# A helical minibinder against an LptE family protein

The surface the binder covered was an exposed loop and the neighboring strands of an LptE family protein from Verrucomicrobiales, along with part of a helix.

Target sequence: MNKLALFLAPLALSLLTNCAGYQPGSSKPHQLASVTKLAVPTFKNDTLEPRLEVLVTNALIKKLQADGAYQIVPREEADAVLNATITDIDRSQFRAVRSNTLRSSELLMRLRVDYTVDASSGEELLKGQVQGASNIVIDPSLQITERQALADAAERLSISMASAVSEGW

Starting binder, 74 residues: DLEEEREREIARVFAALKERYRGRPGGERFIRFIEEQYEEILERYREFDSPESRERFKRNMYNYFERKYEEAQQ

In silico complex, binder last:
């Protein structure tokens, strides 16, 4: 192989990598195409679960920063603001009898959030609803697992919301 | 005034909650648990600035206490 062919191969791979590694945000909803700096104020919390708004807000910010579609900034610097409210917690518990010697139950925890993305000018750019659900086995000896289910549901919710604003799903 | 109206609204929900648990296993202890949270709940309720959030919060009170009651029975 001559020197020219060896040089062109690395350059071609770099170009393919850049093209194949499309920038985060290339699939953003068209309503958010001009938004690069996003503010995410602490969610409003219409539920009685204390500090759930902090848990969900922090999970979302972490996910959005990892995705890289938006630069998370204070409201004063933002192109748009994500305004969100935790509206409901749905809890369903199903009891399962295993071998008639142990009793356990399965807990489904679902969080619901209403949100808007509002331009700094005040125009509503996007509006939606998302939810996050967790499914855990509750054993009498593991009564603290409901708190873990809530945290897992908040993480699931953050993934759904990040997808909605970063990839349009 | 508005503060008294909000208190009457929450007081009605608390009355309904206490009636729900009266006579159930461990219900009197659970009613005391509910009552212990009255001032904090009222303070939060007064801070809502929309009727929609206030209605959601009241609905969520019933779901929250039912969940806590079930948890206490396990």
């Amino acid at each position: 192989m001559n020197k020219l062919a060896l040089f062109l191969a690395p350059l071609a791979l770099s170009l393919l990598t850049n093209c194949a590694g499309y920038q985060p945000g290339s699939s953003k909803p068209h309503q958010l195409a001009s938004v690069t700096k996003l503010a995410v104020p602490t969610f409003k919390n219409d539920t009685l679960e204390p500090r759930l708004e902090v848990l969900v807000t922090n999970a979302l910010i972490k996910k959005l920063q990892a995705d890289g579609a938006y630069q998370i900034v204070p409201r004063e610097e933002a192109d748009a603001v994500l305004n969100a409210t935790i509206t409901d917690i749905d809890r369903s518990q199903f009891r399962a009898v295993r071998s008639n010697t142990l009793r356990s139950s399965e807990l489904l925890m679902r969080l619901r959030v209403d949100y808007t993305v509002d331009a700094s000018s005040g125009e509503e750019l996007l509006k939606g609803q998302v939810q996050g659900a967790s499914n855990i086995v509750i054993d009498p000896s593991l009564q603290i697992t409901e708190r873990q289910a809530l945290a897992d549901a908040a993480e699931r919710l953050s993934i759904s919301m990040a997808s909605a604003v970063s990839e349009g799903w | 005034d508005l503060e008294e109206e909000r208190e009457r609204e929450i007081a009605r929900v608390f009355a309904a909650l206490k009636e729900r648990y009266r006579g159930r296993p461990g219900g009197e202890r659970f009613i005391r648990f509910i009552e212990e949270q009255y001032e904090e709940i009222l303070e939060r309720y007064r801070e809502f600035d929309s009727p929609e959030s206030r209605e959601r919060f009241k609905r969520n009170m019933y779901n929250y206490f039912e969940r806590k009651y079930e948890e206490a029975q396990q």

The binder's second and third helices lay against the target's Lys44–Pro50 loop, and the third continued toward target Arg91 and Glu146. All structures and binding outcomes here came from computation, with nothing measured.

## The loop around target Leu48

The first candidate was Y64I/F65L/E70W. Binder Tyr64 had rested on target Leu48, Phe65 had grazed it, and Glu70 had paired with target Arg91. The calculation strongly disfavored it. No reliable pose emerged, perhaps because isoleucine covered Leu48 less well than a ring.

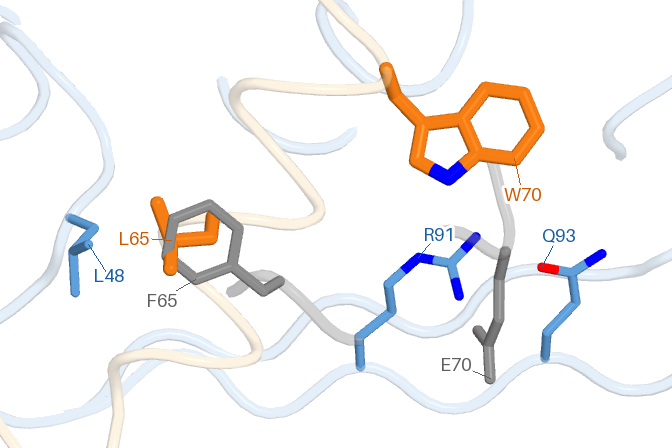
E70W and F65L on the earlier pose near target Leu48 and Arg91, with old side chains gray, new ones orange and target residues blue. Here and below, any dashes link polar atoms that lie close in one sampled model; only those that persist from model to model count as bonds in the text.

R44E/F48I/N60E replaced binder Arg44 and Asn60, which hydrogen-bonded to the target loop's backbone, and Phe48, which lay on target Asp46. Predicted binding was far weaker. The model could not place the binder with confidence; glutamates cannot donate hydrogen bonds to backbone carbonyls and were probably repelled by nearby acids.

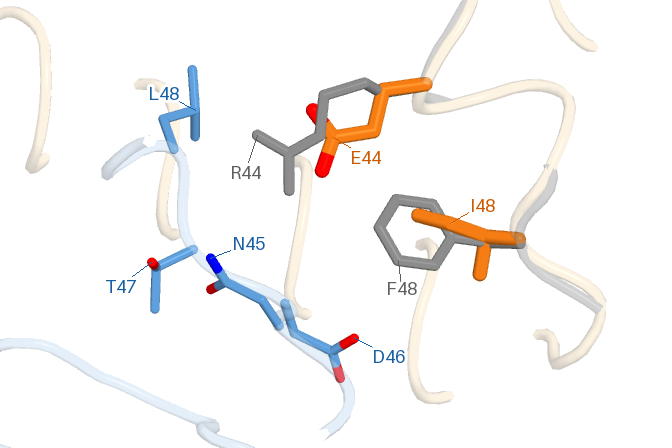
R44E and F48I on the earlier pose, beside target Asn45, Asp46 and Thr47.

## The acidic patch and adjoining strands

R56M/Y64V/F65W altered binder Arg56, salt-bridged to target Asp46 and Asp114, and both rings near target Leu48. By the model, this candidate was much less likely to bind. Its placement was uncertain, plausibly in part because methionine left those aspartates without a countercharge.

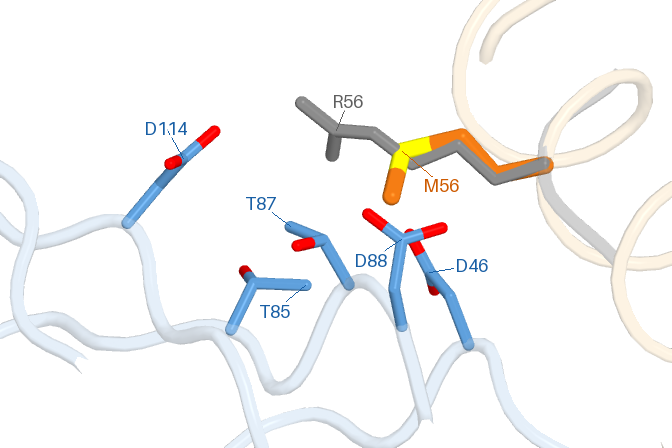
R56M on the earlier pose, near target Asp46, Thr87 and Asp114.

R56Y/R59M/R67L exchanged binder Arg56 along with Arg59, which paired with target Asp88, and Arg67, which paired with target Glu49 and Glu146. It was heavily disfavored by the calculation. No dependable complex formed, suggesting that this acidic surface needed some of the lost positive charge.

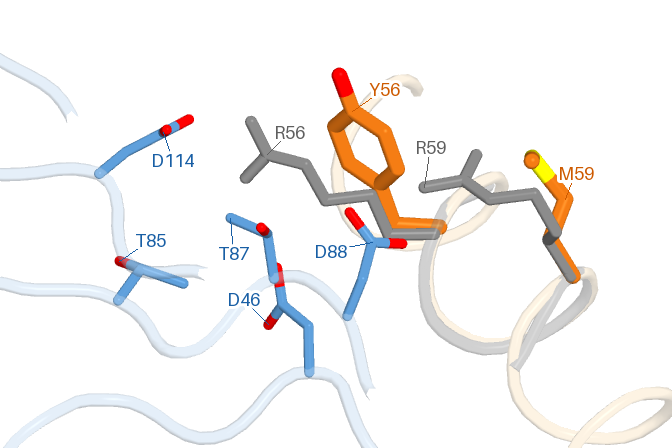
R56Y and R59M on the earlier pose, facing target Asp46, Asp88 and Asp114.

In R59Q/Y64H/Q74M, the old binder residues had paired with target Asp88, covered Leu48 and hydrogen-bonded to Gln93, respectively. Predicted binding was essentially unchanged, and the starting design remained the running best. His64 still covered Leu48, Gln59 had no lasting contact, and Met74 only brushed Gln93. Binder Asp49 gained a salt bridge to target Lys44, while binder Glu70 lost its bridge to Arg91. The Asp88 pairing appeared expendable.

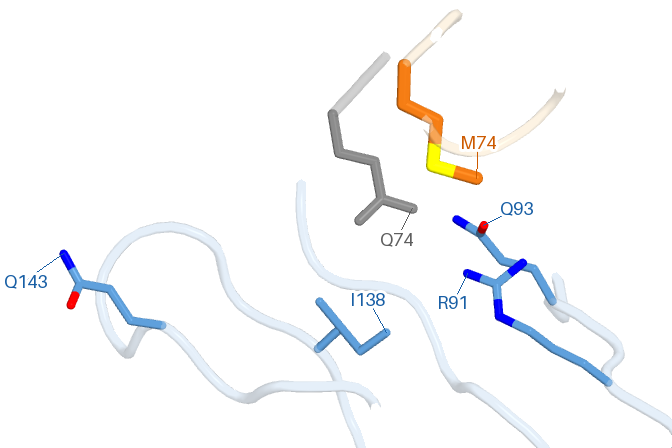
Q74M near target Arg91 and Gln93.

## The binder's third helix along the loop

F57Y/N60Q/Y64F changed binder Phe57 and Tyr64, both against target Leu48, and Asn60, bonded to the backbone of target Asp46 and Thr87. The model rated binding much less likely. The pose shifted: Tyr57 bonded to the Leu48 backbone and touched target Pro50, Gln60 bonded to the backbone of target Thr47 and Glu49, and Phe64 lay on Thr47 and Leu48. The longer amide may not have fitted the original arrangement.

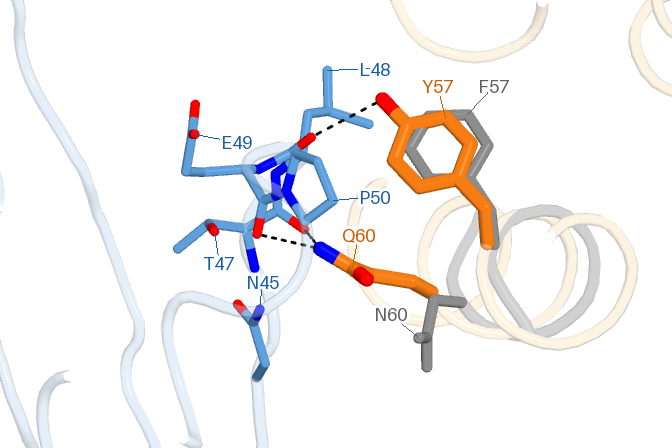
N60Q and F57Y, with the binders superposed, near target Thr47, Leu48, Glu49 and Pro50.

R59I/Y64F/Q74P touched the binder positions that met target Asp88, Leu48 and Gln93. Predicted binding was weaker. Phe64 stayed on Leu48, while Ile59 and Pro74 made no persistent contacts. Since losing the same polar contacts had been tolerated earlier, the contacts did not explain the decline.

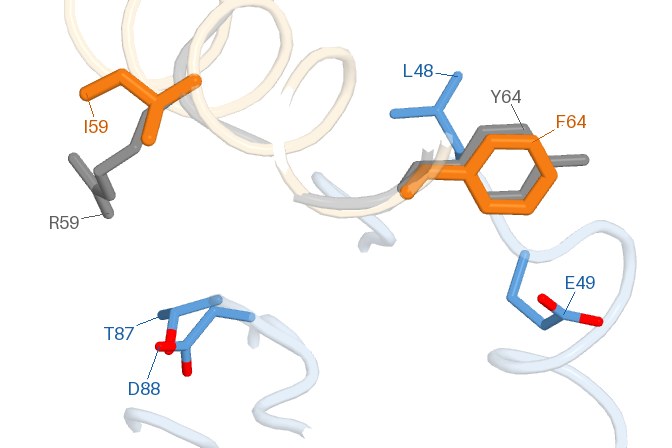
Y64F and R59I beside target Leu48 and Asp88.

## Target Leu48 and the Glu146 flank

I41N/R44T/E71D replaced binder Ile41 on target Leu48, Arg44 on the backbone of target Asn45 and Thr47, and Glu71, which sat near the like charge of target Glu146. The calculation disfavored it by a wide margin. There was no trustworthy pose; asparagine probably made a poor partner for leucine, and threonine lacked arginine's reach.

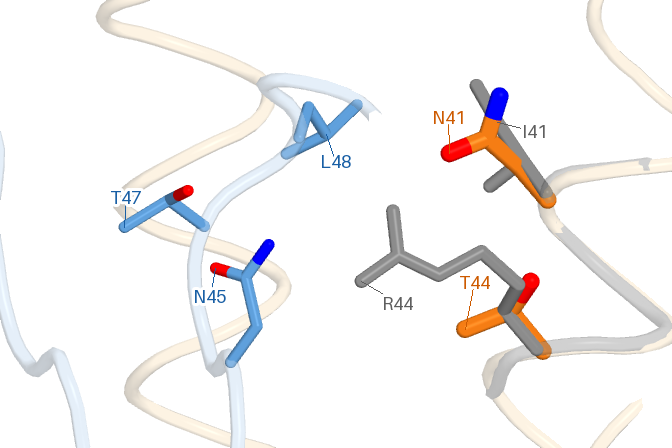
R44T and I41N on the earlier pose, near target Asn45, Thr47 and Leu48.

F57L/F65V/E71F altered binder Phe57 on target Thr47 and Leu48, Phe65 at the edge of Leu48, and Glu71 near Glu146. Predicted binding fell sharply. Phe71 nestled among target Leu107, Ile136 and Ile138, and binder Ser53 and Glu66 gained bonds to target Lys44 and Arg91, respectively. However, Leu57 touched only Leu48, and Val65 lost contact. The new hydrophobic patch apparently could not offset thinner packing at the loop.

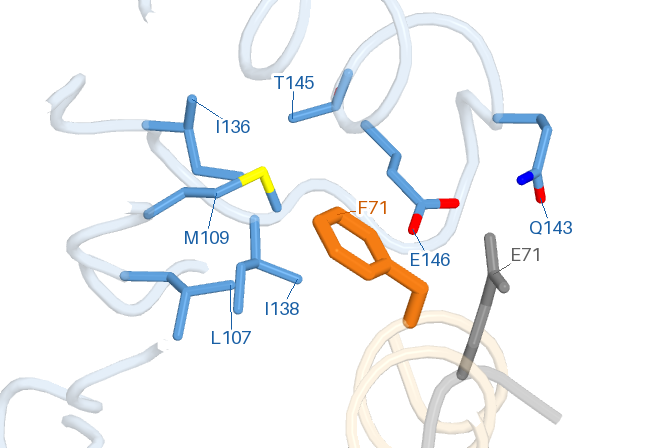
E71F among target Leu107, Ile136, Ile138 and Glu146.

I41K/N60T/R67V removed binder Ile41 from target Leu48, Asn60 from its backbone bonds, and Arg67 from target Glu49 and Glu146. This candidate was far less likely to bind, by the model. It had no well-defined pose. Burying a lysine against Leu48 or losing the amide could each have been costly.

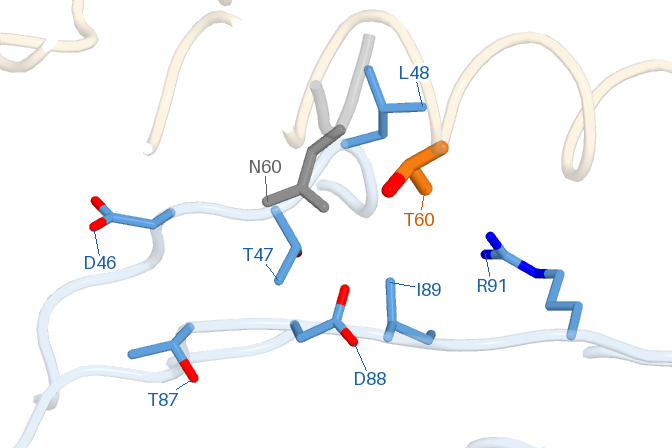
N60T near target Asp46, Thr47 and Thr87.

R59Q/E70L/E71M replaced the binder's partners for target Asp88 and Arg91, and its acid near Glu146. The calculation favored it, and it became the running best. Gln59 made no steady contact, Leu70 lay along Arg91, and Met71 reached target Leu107. Binder Lys68 now paired with Glu146, while binder Asn60 and Arg67 added packing on target Asp88 and Met109, respectively. Relieved repulsion and added nonpolar contact probably helped, though no single change could be credited.

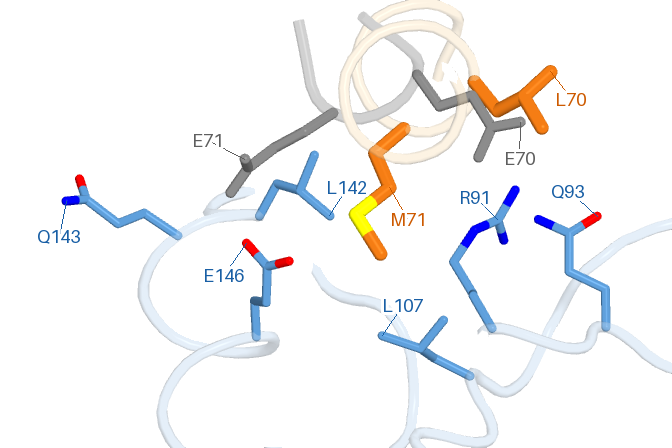
E71M and E70L near target Arg91, Leu107 and Glu146.

## The loop's backbone and its surroundings

On that new background, F57V/N60I/K68H changed binder Phe57 on target Thr47 and Leu48, the backbone-bonding Asn60, and Lys68, paired with target Glu146. Predicted binding was much weaker than for the running best. No convincing pose remained, consistent with isoleucine being unable to make the amide's bonds and valine offering less surface than a ring.

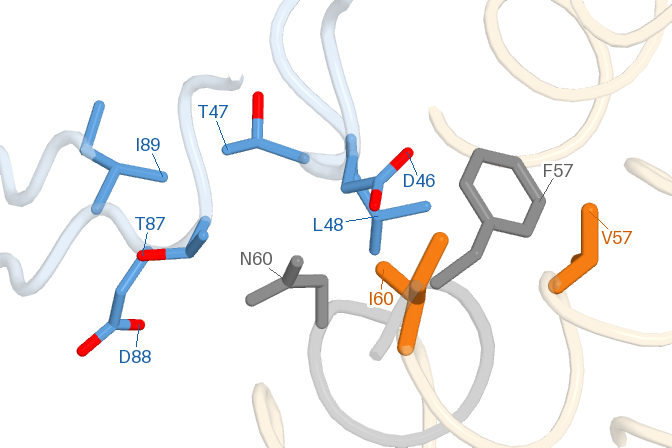
N60I and F57V near target Asp46, Leu48 and Thr87.

R6F/R44Y/S50D changed binder Arg44, bonded to the target loop's backbone, and Arg6 and Ser50, neither in regular contact with the target. The calculation went strongly against it. The binder sat differently, with Tyr44 on target Pro50, Asp50 paired with target Arg51, and Phe6 still out of contact. Arg44's bonds may have helped hold the original orientation.

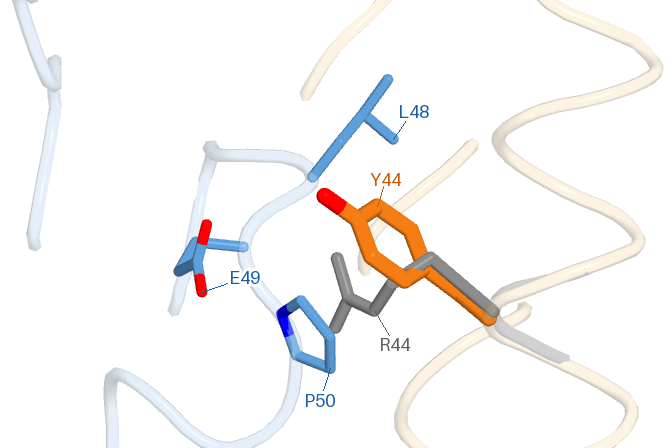
R44Y, with the binders superposed, near target Leu48, Glu49 and Pro50.

I41F/F57H/F65V altered binder Ile41, Phe57 and the more peripheral Phe65, all around target Leu48. Binding became much less likely, by the model. The pose was unresolved; changing bulk and polarity together probably spoiled the fit around that leucine.

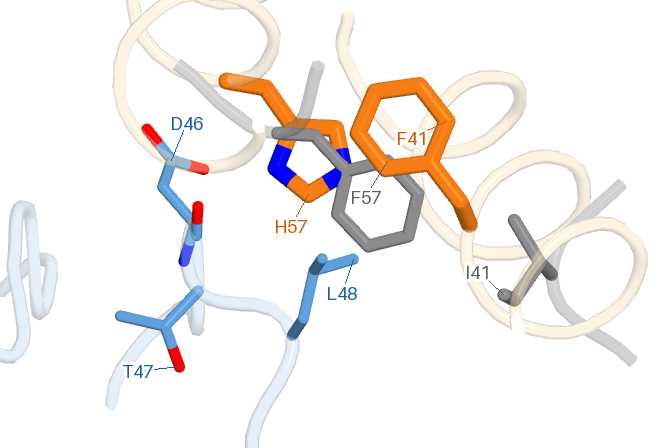
F57H and I41F near target Asp46, Thr47 and Leu48.

## From the loop to target Arg91

N60W/R67K/L70V replaced binder Asn60 at the target backbone, Arg67 at target Glu49 and Glu146, and Leu70 on target Arg91. Predicted binding dropped steeply. The model found no secure placement, and tryptophan was probably too large for the amide's site.

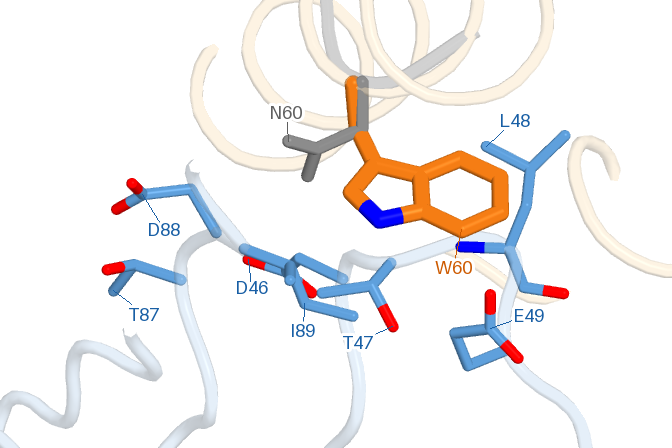
N60W on the earlier pose, near target Asp46, Thr47 and Thr87.

F48L/F65Y/R67F changed binder Phe48 on target Asp46, Phe65 beside target Leu48, and Arg67, which paired with target Glu49 and Glu146 and lay against Arg91 and Met109. It was favored by the calculation and became the running best. Phe67 packed against target Arg91, Leu107 and Glu146. Binder Leu48 only skimmed the loop, and Tyr65 had no stable contact. Binder Arg44 traded its backbone bond to target Asn45 for one to target Leu48, and binder Asp49 paired with target Lys44. A ring may have suited Arg91 better than another positive charge, though the changes were not tested separately.

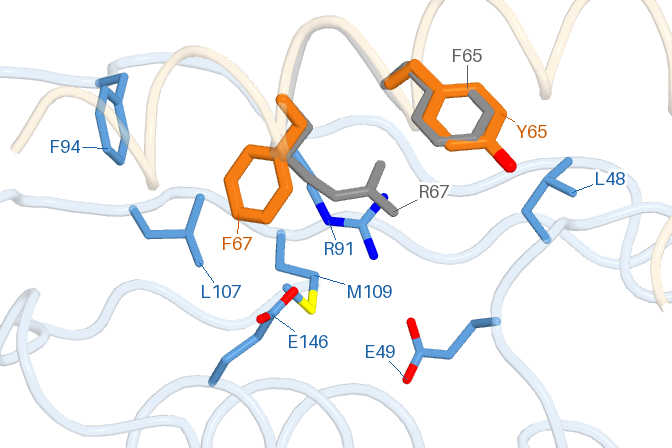
R67F and F65Y near target Leu48, Arg91, Leu107 and Glu146.

## What the target wants

The best design overall carried F48L/R59Q/F65Y/R67F/E70L/E71M, with a confidently modelled interface and stronger predicted binding than the start.

Final sequence: DLEEEREREIARVFAALKERYRGRPGGERFIRFIEEQYEEILERYRELDSPESRERFKQNMYNYYEFKYLMAQQ

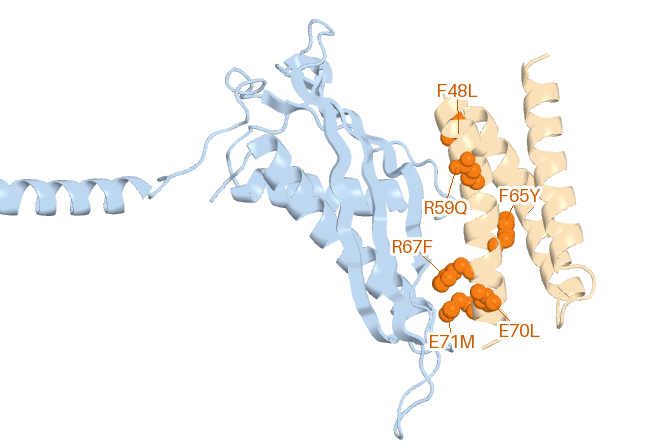
The final complex, with the target pale blue, the binder pale orange and side chains that differ from the start as orange spheres.

The predictions favored enclosing target Leu48 with the binder's hydrophobic Ile41, Phe57 and Met61 and a ring at 64. They also favored keeping binder Arg44 and Asn60 to hydrogen-bond with the target backbone, and binder Ser53 and Arg56 at target Asp46, with the arginine also reaching Asp114. Every candidate that replaced binder residue 41, 44, 56, 57 or 60 was strongly disfavored, although always in combination with other changes.

Toward target Arg91, Leu107 and Glu146, the predictions favored phenylalanine at binder 67, leucine and methionine in place of the acids at 70 and 71, and Lys68 as the partner for Glu146. The salt bridge from binder Arg59 appeared unnecessary. The calculations argued against small branched side chains in place of the rings around target Leu48, against acids facing the loop's backbone, and against gaining peripheral contacts at the loop's expense.